User: Which surface of the CpmK protein, from Enterobacterales, does this 92-residue minibinder cover?

Target sequence: MKRITGILLFLFPLYSQASSENLYRHLIQQSLNSQSLCLGEKQWPVSIRMGSDRWINAKMEALVDAGLLISHVKAGRKDWVLTPYGQASFRKHHDFCYGTMRVRNIQAISTDNAGLTDVIFTYYIHALPDWARHPSVRVANTDLDNLVMGIDSVRYQALFRTDSQGAIRLINEPEQLDLLY

Starting binder: MSASERLYRRYNRGFLALARRLERRGVPYAERIAFHEALKASMQADFDALRRDLIARGDPDFDEKLFDRRVIALEHDIEQEIERLRRALAAQ

Folding the sequences together gives this model.
């Protein structure tokens, strides 16, 4: 996984100690904003020979269930094309994207003796479309399902290092804390 | 929450936790592959047993289409990790 370097030198040296939580919230949010939350379905139509791929069929049929696609069978092939609703949903990003993670609550901030700061937070998803809540779509898209199920409950961890000049750097992408136990 | 959903979430969480733990402990790729193959086999067996139970009980909430899609999704995720590890092993 690529290391995220989110060093921001804030020119407001009068940041109060009471606003340090706001600084961590801002830095975490910058990292989350850079994460693309999309299904990765970029090319249409999708076409396979009937019965040739259980996974592709299951994935595409989930989007049919949500009204984004319609299927056609012709000459032993199954094709999926965008519906008008699917096209409207696809057009903005040339993909089916389902919003942005946003920091809800910072539950803990702690710094160890080595200057490593550990920030624990919960999240929500901003601009989550209705199709992304559809049970069929969630089952076929495990990453989406995990994110939706974890709204306001699953804790994430962001790790920061402070250098000798006081610059604070996010060490890696925030990751789900509950997978560490 | 249905029994099939509970089993799906247990295996999904278990898969992610296993992958994370093997990475943190620096487990050799060949051993990681073996753990994931065992996880896939365990998952398949548990879902087969649950299907038989739900059918035998005539569970009115049993949605076989959604059940099958849960199994397909878990199999795919585990198989993708196994393939990633095989490529990494071959590159050593």
């Amino acid at each position: 996984m690529k290391r995220i370097t989110g060093i921001l030198l804030f020119l407001f040296p009068l940041y109060s100690q009471a606003s340090s939580e706001n600084l961590y919230r801002h830095l975490i949010q910058q990292s989350l904003n850079s994460q693309s939350l999309c299904l990765g379905e970029k090319q249409w139509p999708v076409s396979i020979r009937m019965g040739s791929d259980r996974w592709i069929n299951a994935k595409m049929e989930a989007l049919v269930d949500a009204g984004l696609l319609i299927s056609h069978v012709k000459a032993g092939r199954k094709d999926w094309v965008l519906t008008p609703y699917g096209q409207a949903s696809f057009r903005k990003h040339h993909d089916f994207c389902y919003g942005t993670m946003r920091v809800r609550n910072i539950q803990a901030i702690s710094t160890d003796n080595a200057g490593l700061t550990d920030v624990i937070f919960t999240y929500y998803i901003h601009a989550l479309p209705d199709w992304a809540r559809h049970p069929s779509v969630r089952v076929a898209n495990t990453d989406l399902d995990n994110l939706v199920m974890g709204i306001d409950s699953v804790r994430y961890q962001a790790l920061f290092r402070t250098d000798s000049q006081g610059a604070i750097r996010l060490i890696n992408e925030p990751e789900q804390l509950d997978l560490l136990y | 929450m249905s029994a099939s959903e509970r089993l799906y979430r247990r295996y999904n969480r278990g898969f992610l936790a296993l992958a994370r733990r093997l990475e943190r402990r620096g487990v050799p790729y060949a051993e990681r592959i073996a753990f994931h193959e065992a996880l896939k086999a365990s998952m398949q067996a548990d879902f087969d047993a649950l299907r038989r139970d739900l059918i035998a009980r005539g569970d009115p909430d049993f949605d076989e289409k959604l059940f099958d899609r849960r199994v397909i999704a878990l199999e795919h995720d585990i198989e993708q990790e196994i393939e990633r590890l095989r490529r990494a092993l071959a590159a050593q």

Advisor: It covers a mostly helical surface. Binder helix 3 lies across target residues R54 to D65 and the patch around V139 and T142. Helix 1 runs from the target's D145, N146 and M149 toward its C-terminal end, E175 to Y181. All structures and binding outcomes here come from computation, not from experiment.

User: Binder D77 hydrogen bonds to target T142. What does D77N do?

Advisor: Predicted binding is essentially unchanged, so the starting design stays. Asparagine keeps the hydrogen bond, which suggests that this contact needs no negative charge.

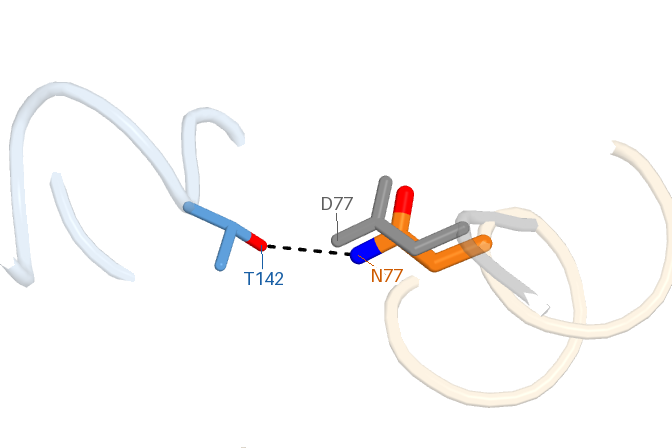
D77N beside target T142, with the old side chain gray, the new one orange and the target blue. Here and below, any dashes link polar atoms that lie close in one sampled model; the text counts only contacts that most of the models share.

User: What about K65A? That lysine forms a salt bridge with target D65.

Advisor: The mutant ranks far lower and is dropped. Alanine makes no lasting contact, and binder N12 also loses its hydrogen bond to target N146. The charge pair probably helps anchor helix 3.

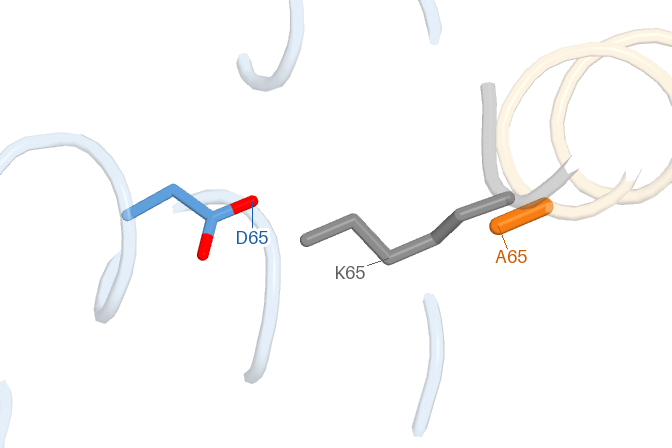
K65A beside target D65.

User: How do Y8H, L16V and R70K fare together? Y8 grazes target R138, V139, T142 and D145, while L16 rests on target L179 and R70 on V139.

Advisor: The mutant ranks about level and is not kept. H8 only brushes target V139, V16 loses its contact, and K70 still meets V139. New packing by binder N12 and R13 against target Y181 may offset the losses.

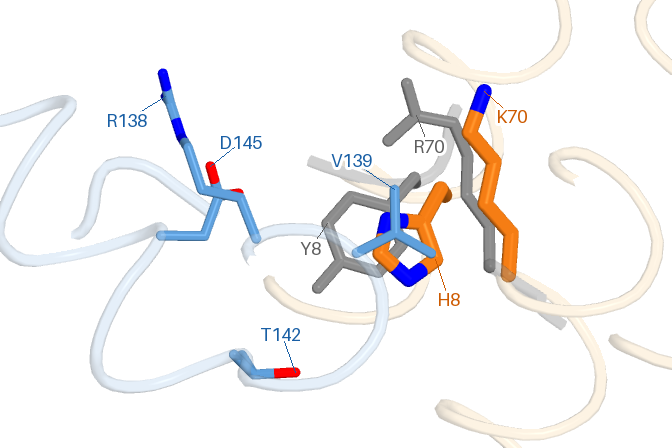
Y8H and R70K with target R138, V139, T142 and D145.

User: Binder E75 makes a salt bridge with target R54. What happens with E75Y?

Advisor: The modelled interaction gets weaker, so glutamate stays. Tyrosine gives up the bridge and finds no stable partner, though this mutant alone cannot separate the lost charge from the added bulk.

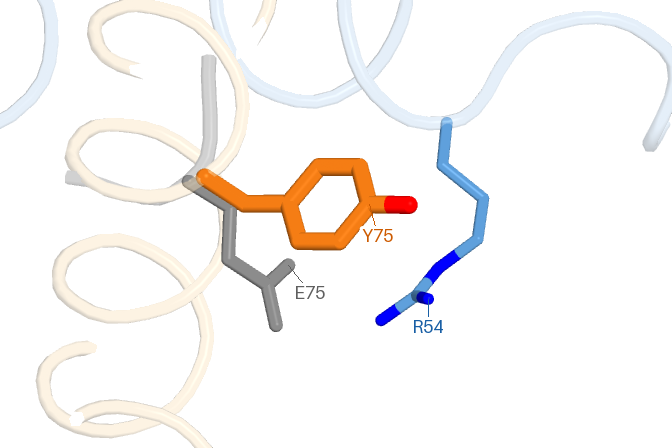
E75Y beside target R54.

User: And I72Y, where isoleucine nestles against target R54, W55 and A58?

Advisor: Predicted binding is sharply reduced, and isoleucine stays. Tyrosine still touches R54 and W55 but no longer A58, so its long ring may fit this spot less well than a compact, branched side chain.

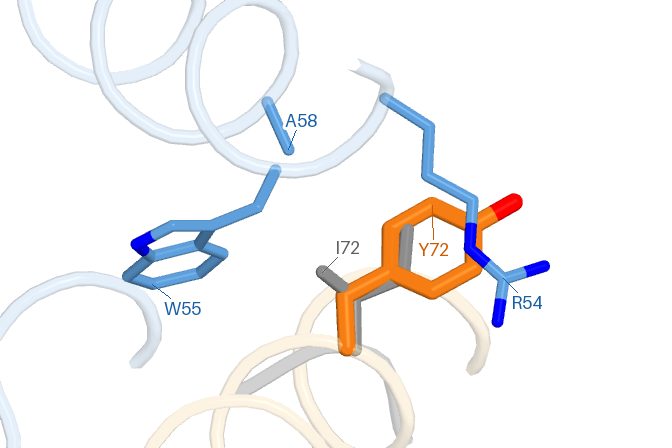
I72Y with target R54, W55 and A58.

User: Suppose R24W, R70K and D77L come together. R24 lies against target L180, R70 against V139, and D77 hydrogen bonds to T142.

Advisor: That mutant ranks lower and is set aside. W24 loses hold of the target, K70 keeps its packing, and L77 only skims T142, since a leucine side chain cannot hydrogen bond. Either loss could contribute.

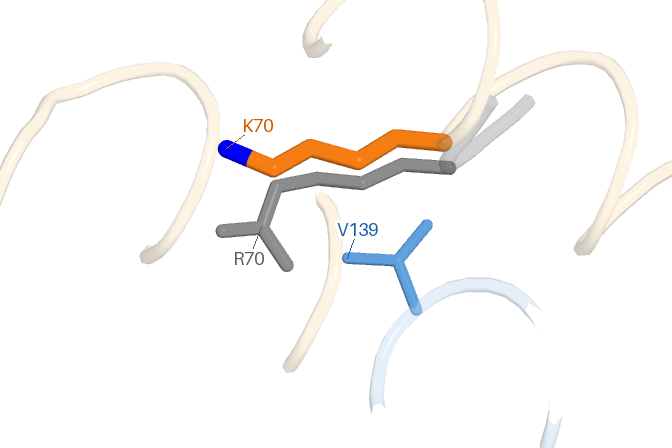
R70K beside target V139.

User: What of N12D, R69K and R70A? N12 hydrogen bonds to target N146, R69 touches target E61 and pairs with D65, and R70 touches target V139.

Advisor: The combination is predicted to impair binding, so the start remains the best design so far. K69 keeps its contacts and adds target A62 and S136, while A70 still meets V139. D12 trades its hydrogen bond for contact with target T142 and sits near the acidic D145. Repulsion there is plausible, but no replacement is isolated.

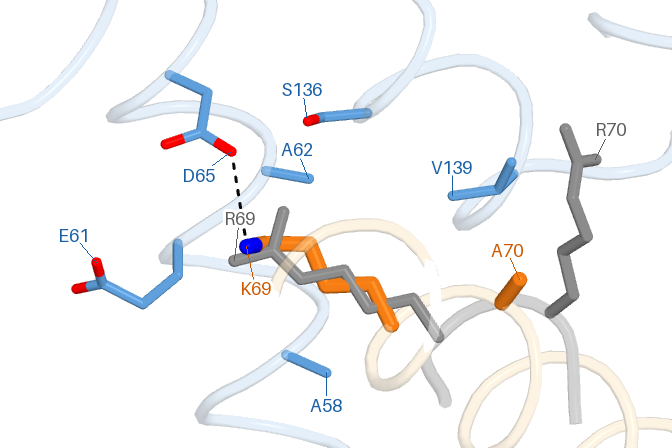
R69K and R70A with target A58, E61, A62, D65, S136 and V139.

User: Binder E81 has no lasting target contact. What does E81R do?

Advisor: It ranks higher and becomes the best design so far. R81 makes no lasting contact either, but binder Y8 gains a hydrogen bond to the backbone of target R138 and packing against V139, and binder N12 bonds to the backbone of target T142. Direct contacts don't explain the gain, which may reflect the change in overall charge.

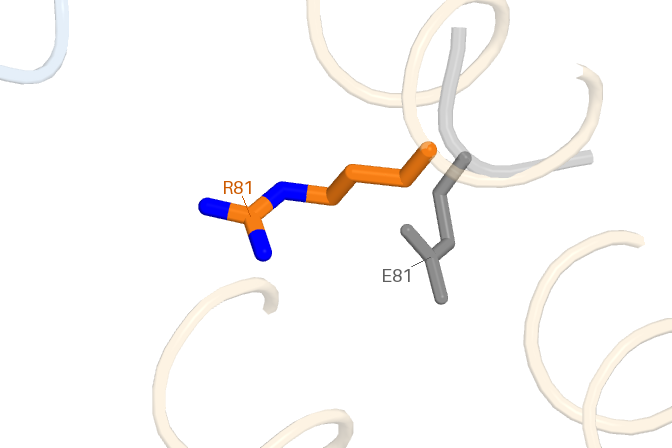
E81R, with no target residue close enough to draw.

User: On that design, what about R10P, R69W and L74F? R10 has no stable contact, R69 meets target E61 and D65, and L74 grazes target T142.

Advisor: The modelled interaction gets stronger, and all three are carried forward. W69 spreads over target A58, E61, A62, D65 and S136, while P10 and F74 make no lasting contact. Binder K65 and R70 pick up salt bridges to target D65 and D145 respectively, though Y8 loses its hold on target R138 and V139. The broad tryptophan ring is a plausible contributor, but the gain belongs to the set.

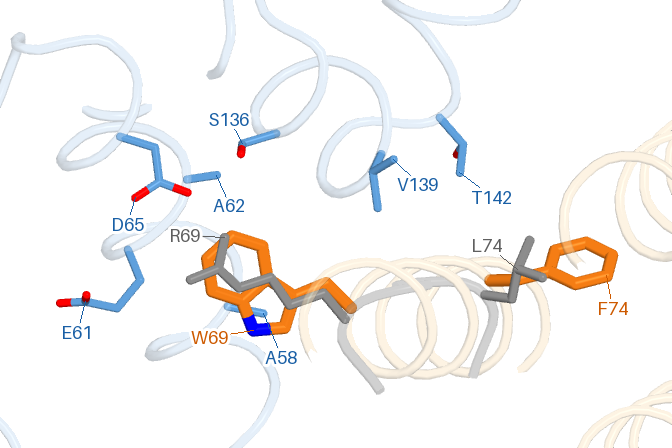
R69W and L74F with target A58, E61, A62, D65, S136, V139 and T142.

User: Binder R9 pairs with target D145, touches M149 and sits near R138. How does R9Y fare?

Advisor: Predicted binding is improved, making this the best design so far. Tyrosine hydrogen bonds to D145 and lies against both D145 and M149, and binder R24 gains a hydrogen bond to the backbone of target L180. A neutral ring probably keeps the useful contacts while relieving repulsion from R138.

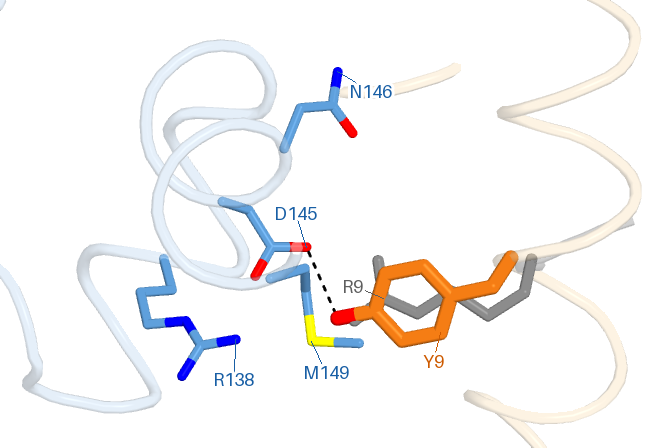
R9Y with target R138, D145, N146 and M149.

User: And R70H, I72R and E75R? R70 meets target V139 and D145, I72 rests on target R54 and W55, and E75 pairs with R54.

Advisor: The mutant ranks far lower and is discarded. It cannot be placed reliably on the target, so its contacts are unknown. Two new arginines near target R54 might repel it, but their effect cannot be separated from that of R70H.

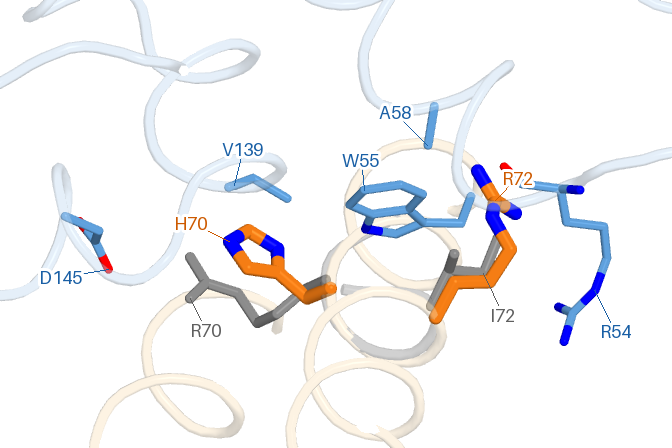
I72R and R70H laid onto the earlier design's pose, with target R54, W55, A58, V139 and D145.

User: What does E75M do, given that glutamate's bridge to target R54?

Advisor: Predicted binding is about the same, and E75 stays. Methionine makes no lasting contact, so the bridge looks dispensable here. The earlier E75Y result may therefore reflect the rigid aromatic ring, or the different design it sits in.

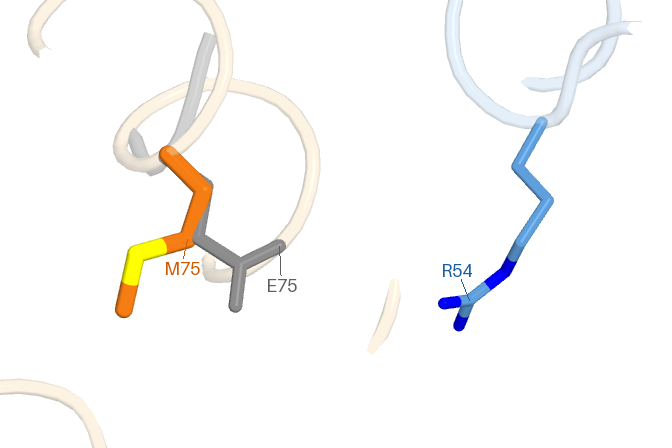
E75M beside target R54.

User: Binder Y8 now only brushes target T142 and D145. What about Y8K?

Advisor: The modelled interaction gets much weaker, so tyrosine stays. Lysine finds no stable partner, the binder shifts, and its Y9 loses target D145 and M149. The Y8 ring may help seat helix 1 despite its light contact.

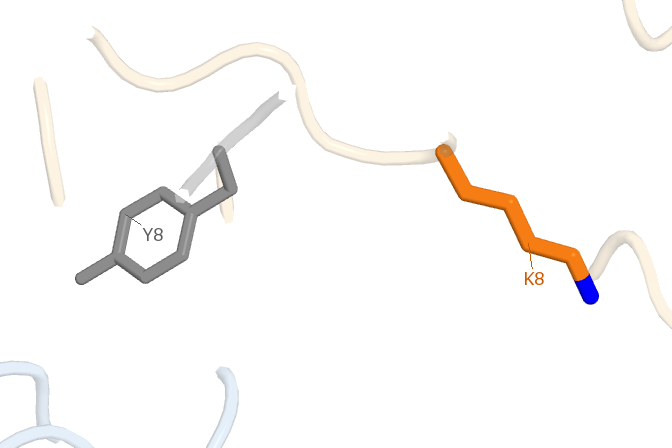
Y8K, with the old binder laid onto the new pose and no target residue close enough to draw.

User: How about Y9K, N12L and R70K? Y9 engages target D145 and M149, N12 bonds to target N146, and R70 meets target V139 and D145.

Advisor: They are predicted to impair binding greatly and are not kept. K70 preserves both contacts, but K9 retains only M149, and L12 touches target Y181 instead of N146. Lost hydrogen bonds on helix 1, and a positive charge back near target R138, may both matter.

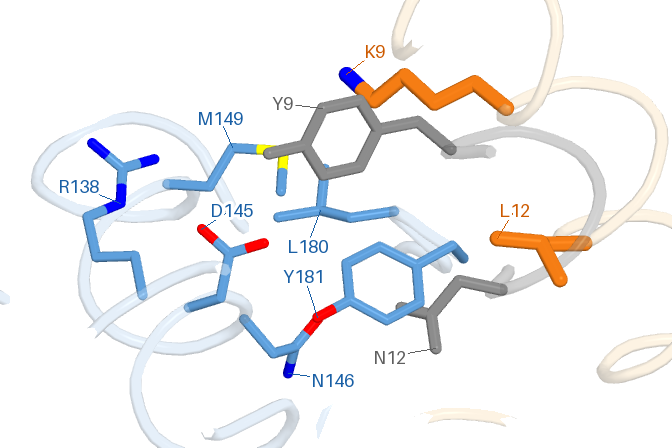
Y9K and N12L with target R138, D145, N146, M149, L180 and Y181.

User: Binder A73 sits against target A140. What follows from A73Y?

Advisor: It ranks lower, and alanine stays. Tyrosine reaches target A58, K59, V139 and A140 and hydrogen bonds to the A58 backbone. Yet binder N12, L16 and R24 all lose contacts, suggesting that extra bulk on helix 3 levers helix 1 out of place.

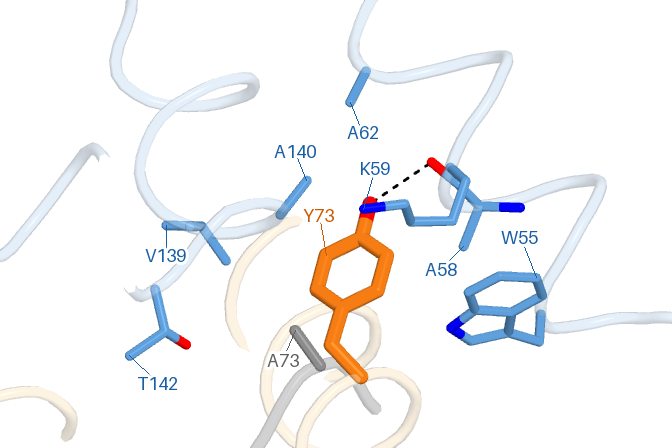
A73Y with target W55, A58, K59, A62, V139, A140 and T142.

User: And R21E, where arginine grazes target Y181?

Advisor: The ranking hardly moves, so R21 stays. Glutamate has no lasting contact, and this peripheral position seems to tolerate either charge.

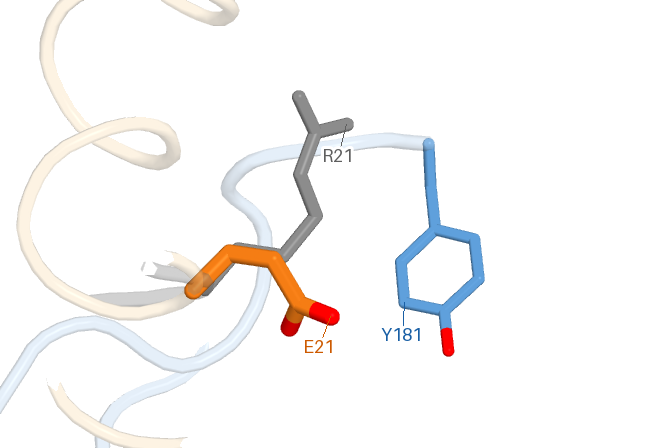
R21E beside target Y181.

User: Binder R24 hydrogen bonds to the backbone of target L180 and Y181. What does R24I do?

Advisor: Predicted binding is essentially unchanged, and the replacement is not kept. Isoleucine rests on L180, while binder R21 gains hydrogen bonds to the backbone of target D178 and L179, perhaps compensating.

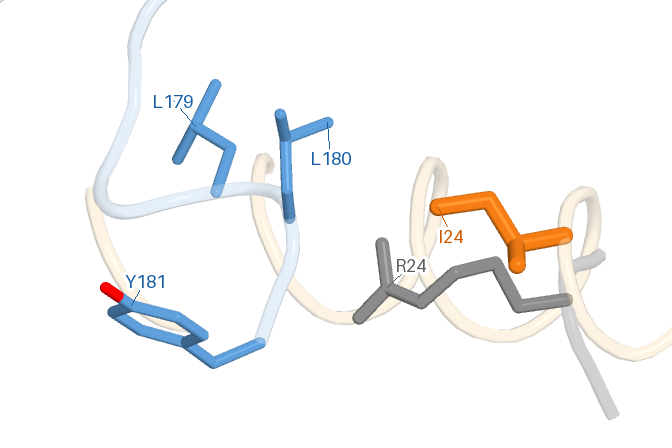
R24I with target L179, L180 and Y181.

User: What about A17G, R20Y and L66F? A17 skims target L179, R20 pairs with target E175 and touches L179, and L66 lies on target S136.

Advisor: Predicted binding is greatly reduced, and the mutant is dropped. G17 still skims L179. Y20 swaps the salt bridge for a hydrogen bond and packing with E175, and loses L179. F66 adds target P135 and V139, but binder W69 loses target D65. The missing charge pair, crowding, or a helix loosened by glycine could each contribute.

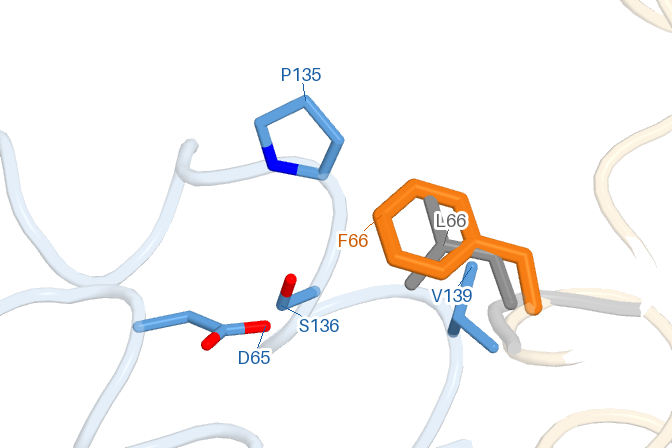
L66F with target D65, P135, S136 and V139.

User: Which design is best overall?

Advisor: The one carrying R9Y, R10P, R69W, L74F and E81R. It ranks far higher than the start, and its interface is predicted with confidence.

Final sequence: MSASERLYYPYNRGFLALARRLERRGVPYAERIAFHEALKASMQADFDALRRDLIARGDPDFDEKLFDWRVIAFEHDIEQRIERLRRALAAQ

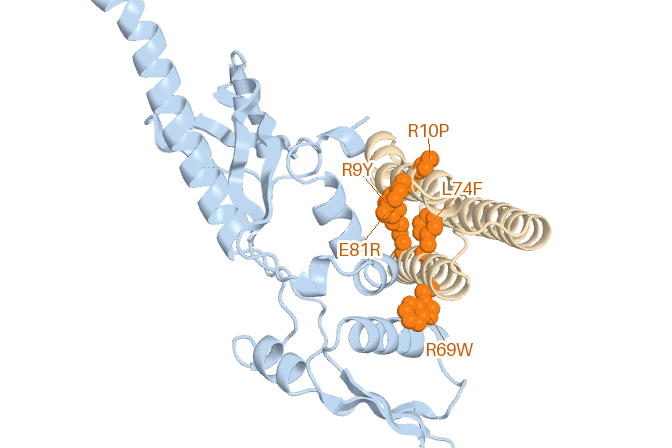
The whole final complex, with the target pale blue, the binder pale orange and side chains that differ from the start as orange spheres.

User: What does this target want from a binder?

Advisor: On helix 3, the predictions favor lysine at 65 for target D65, a compact hydrophobic residue at 72 against target R54 and W55, and a small one at 73 against target A140. They support a hydrogen-bonding side chain at 77 for target T142. Tryptophan at 69 covers a broad patch, though its evidence comes from a combined mutant.

On helix 1, they favor tyrosine at 8 and 9, the latter engaging target D145 and M149. Less directly, they support asparagine at 12 for target N146 and arginine at 20 for target E175. Away from the interface, arginine is preferred to glutamate at 81, while binder positions 21 and 24 allow some freedom.

The predictions argue against alanine at 65, lysine at 8, and tyrosine at 72, 73 or 75. More tentatively, they disfavor positive charges beside target R54 or R138 and a negative one beside target D145.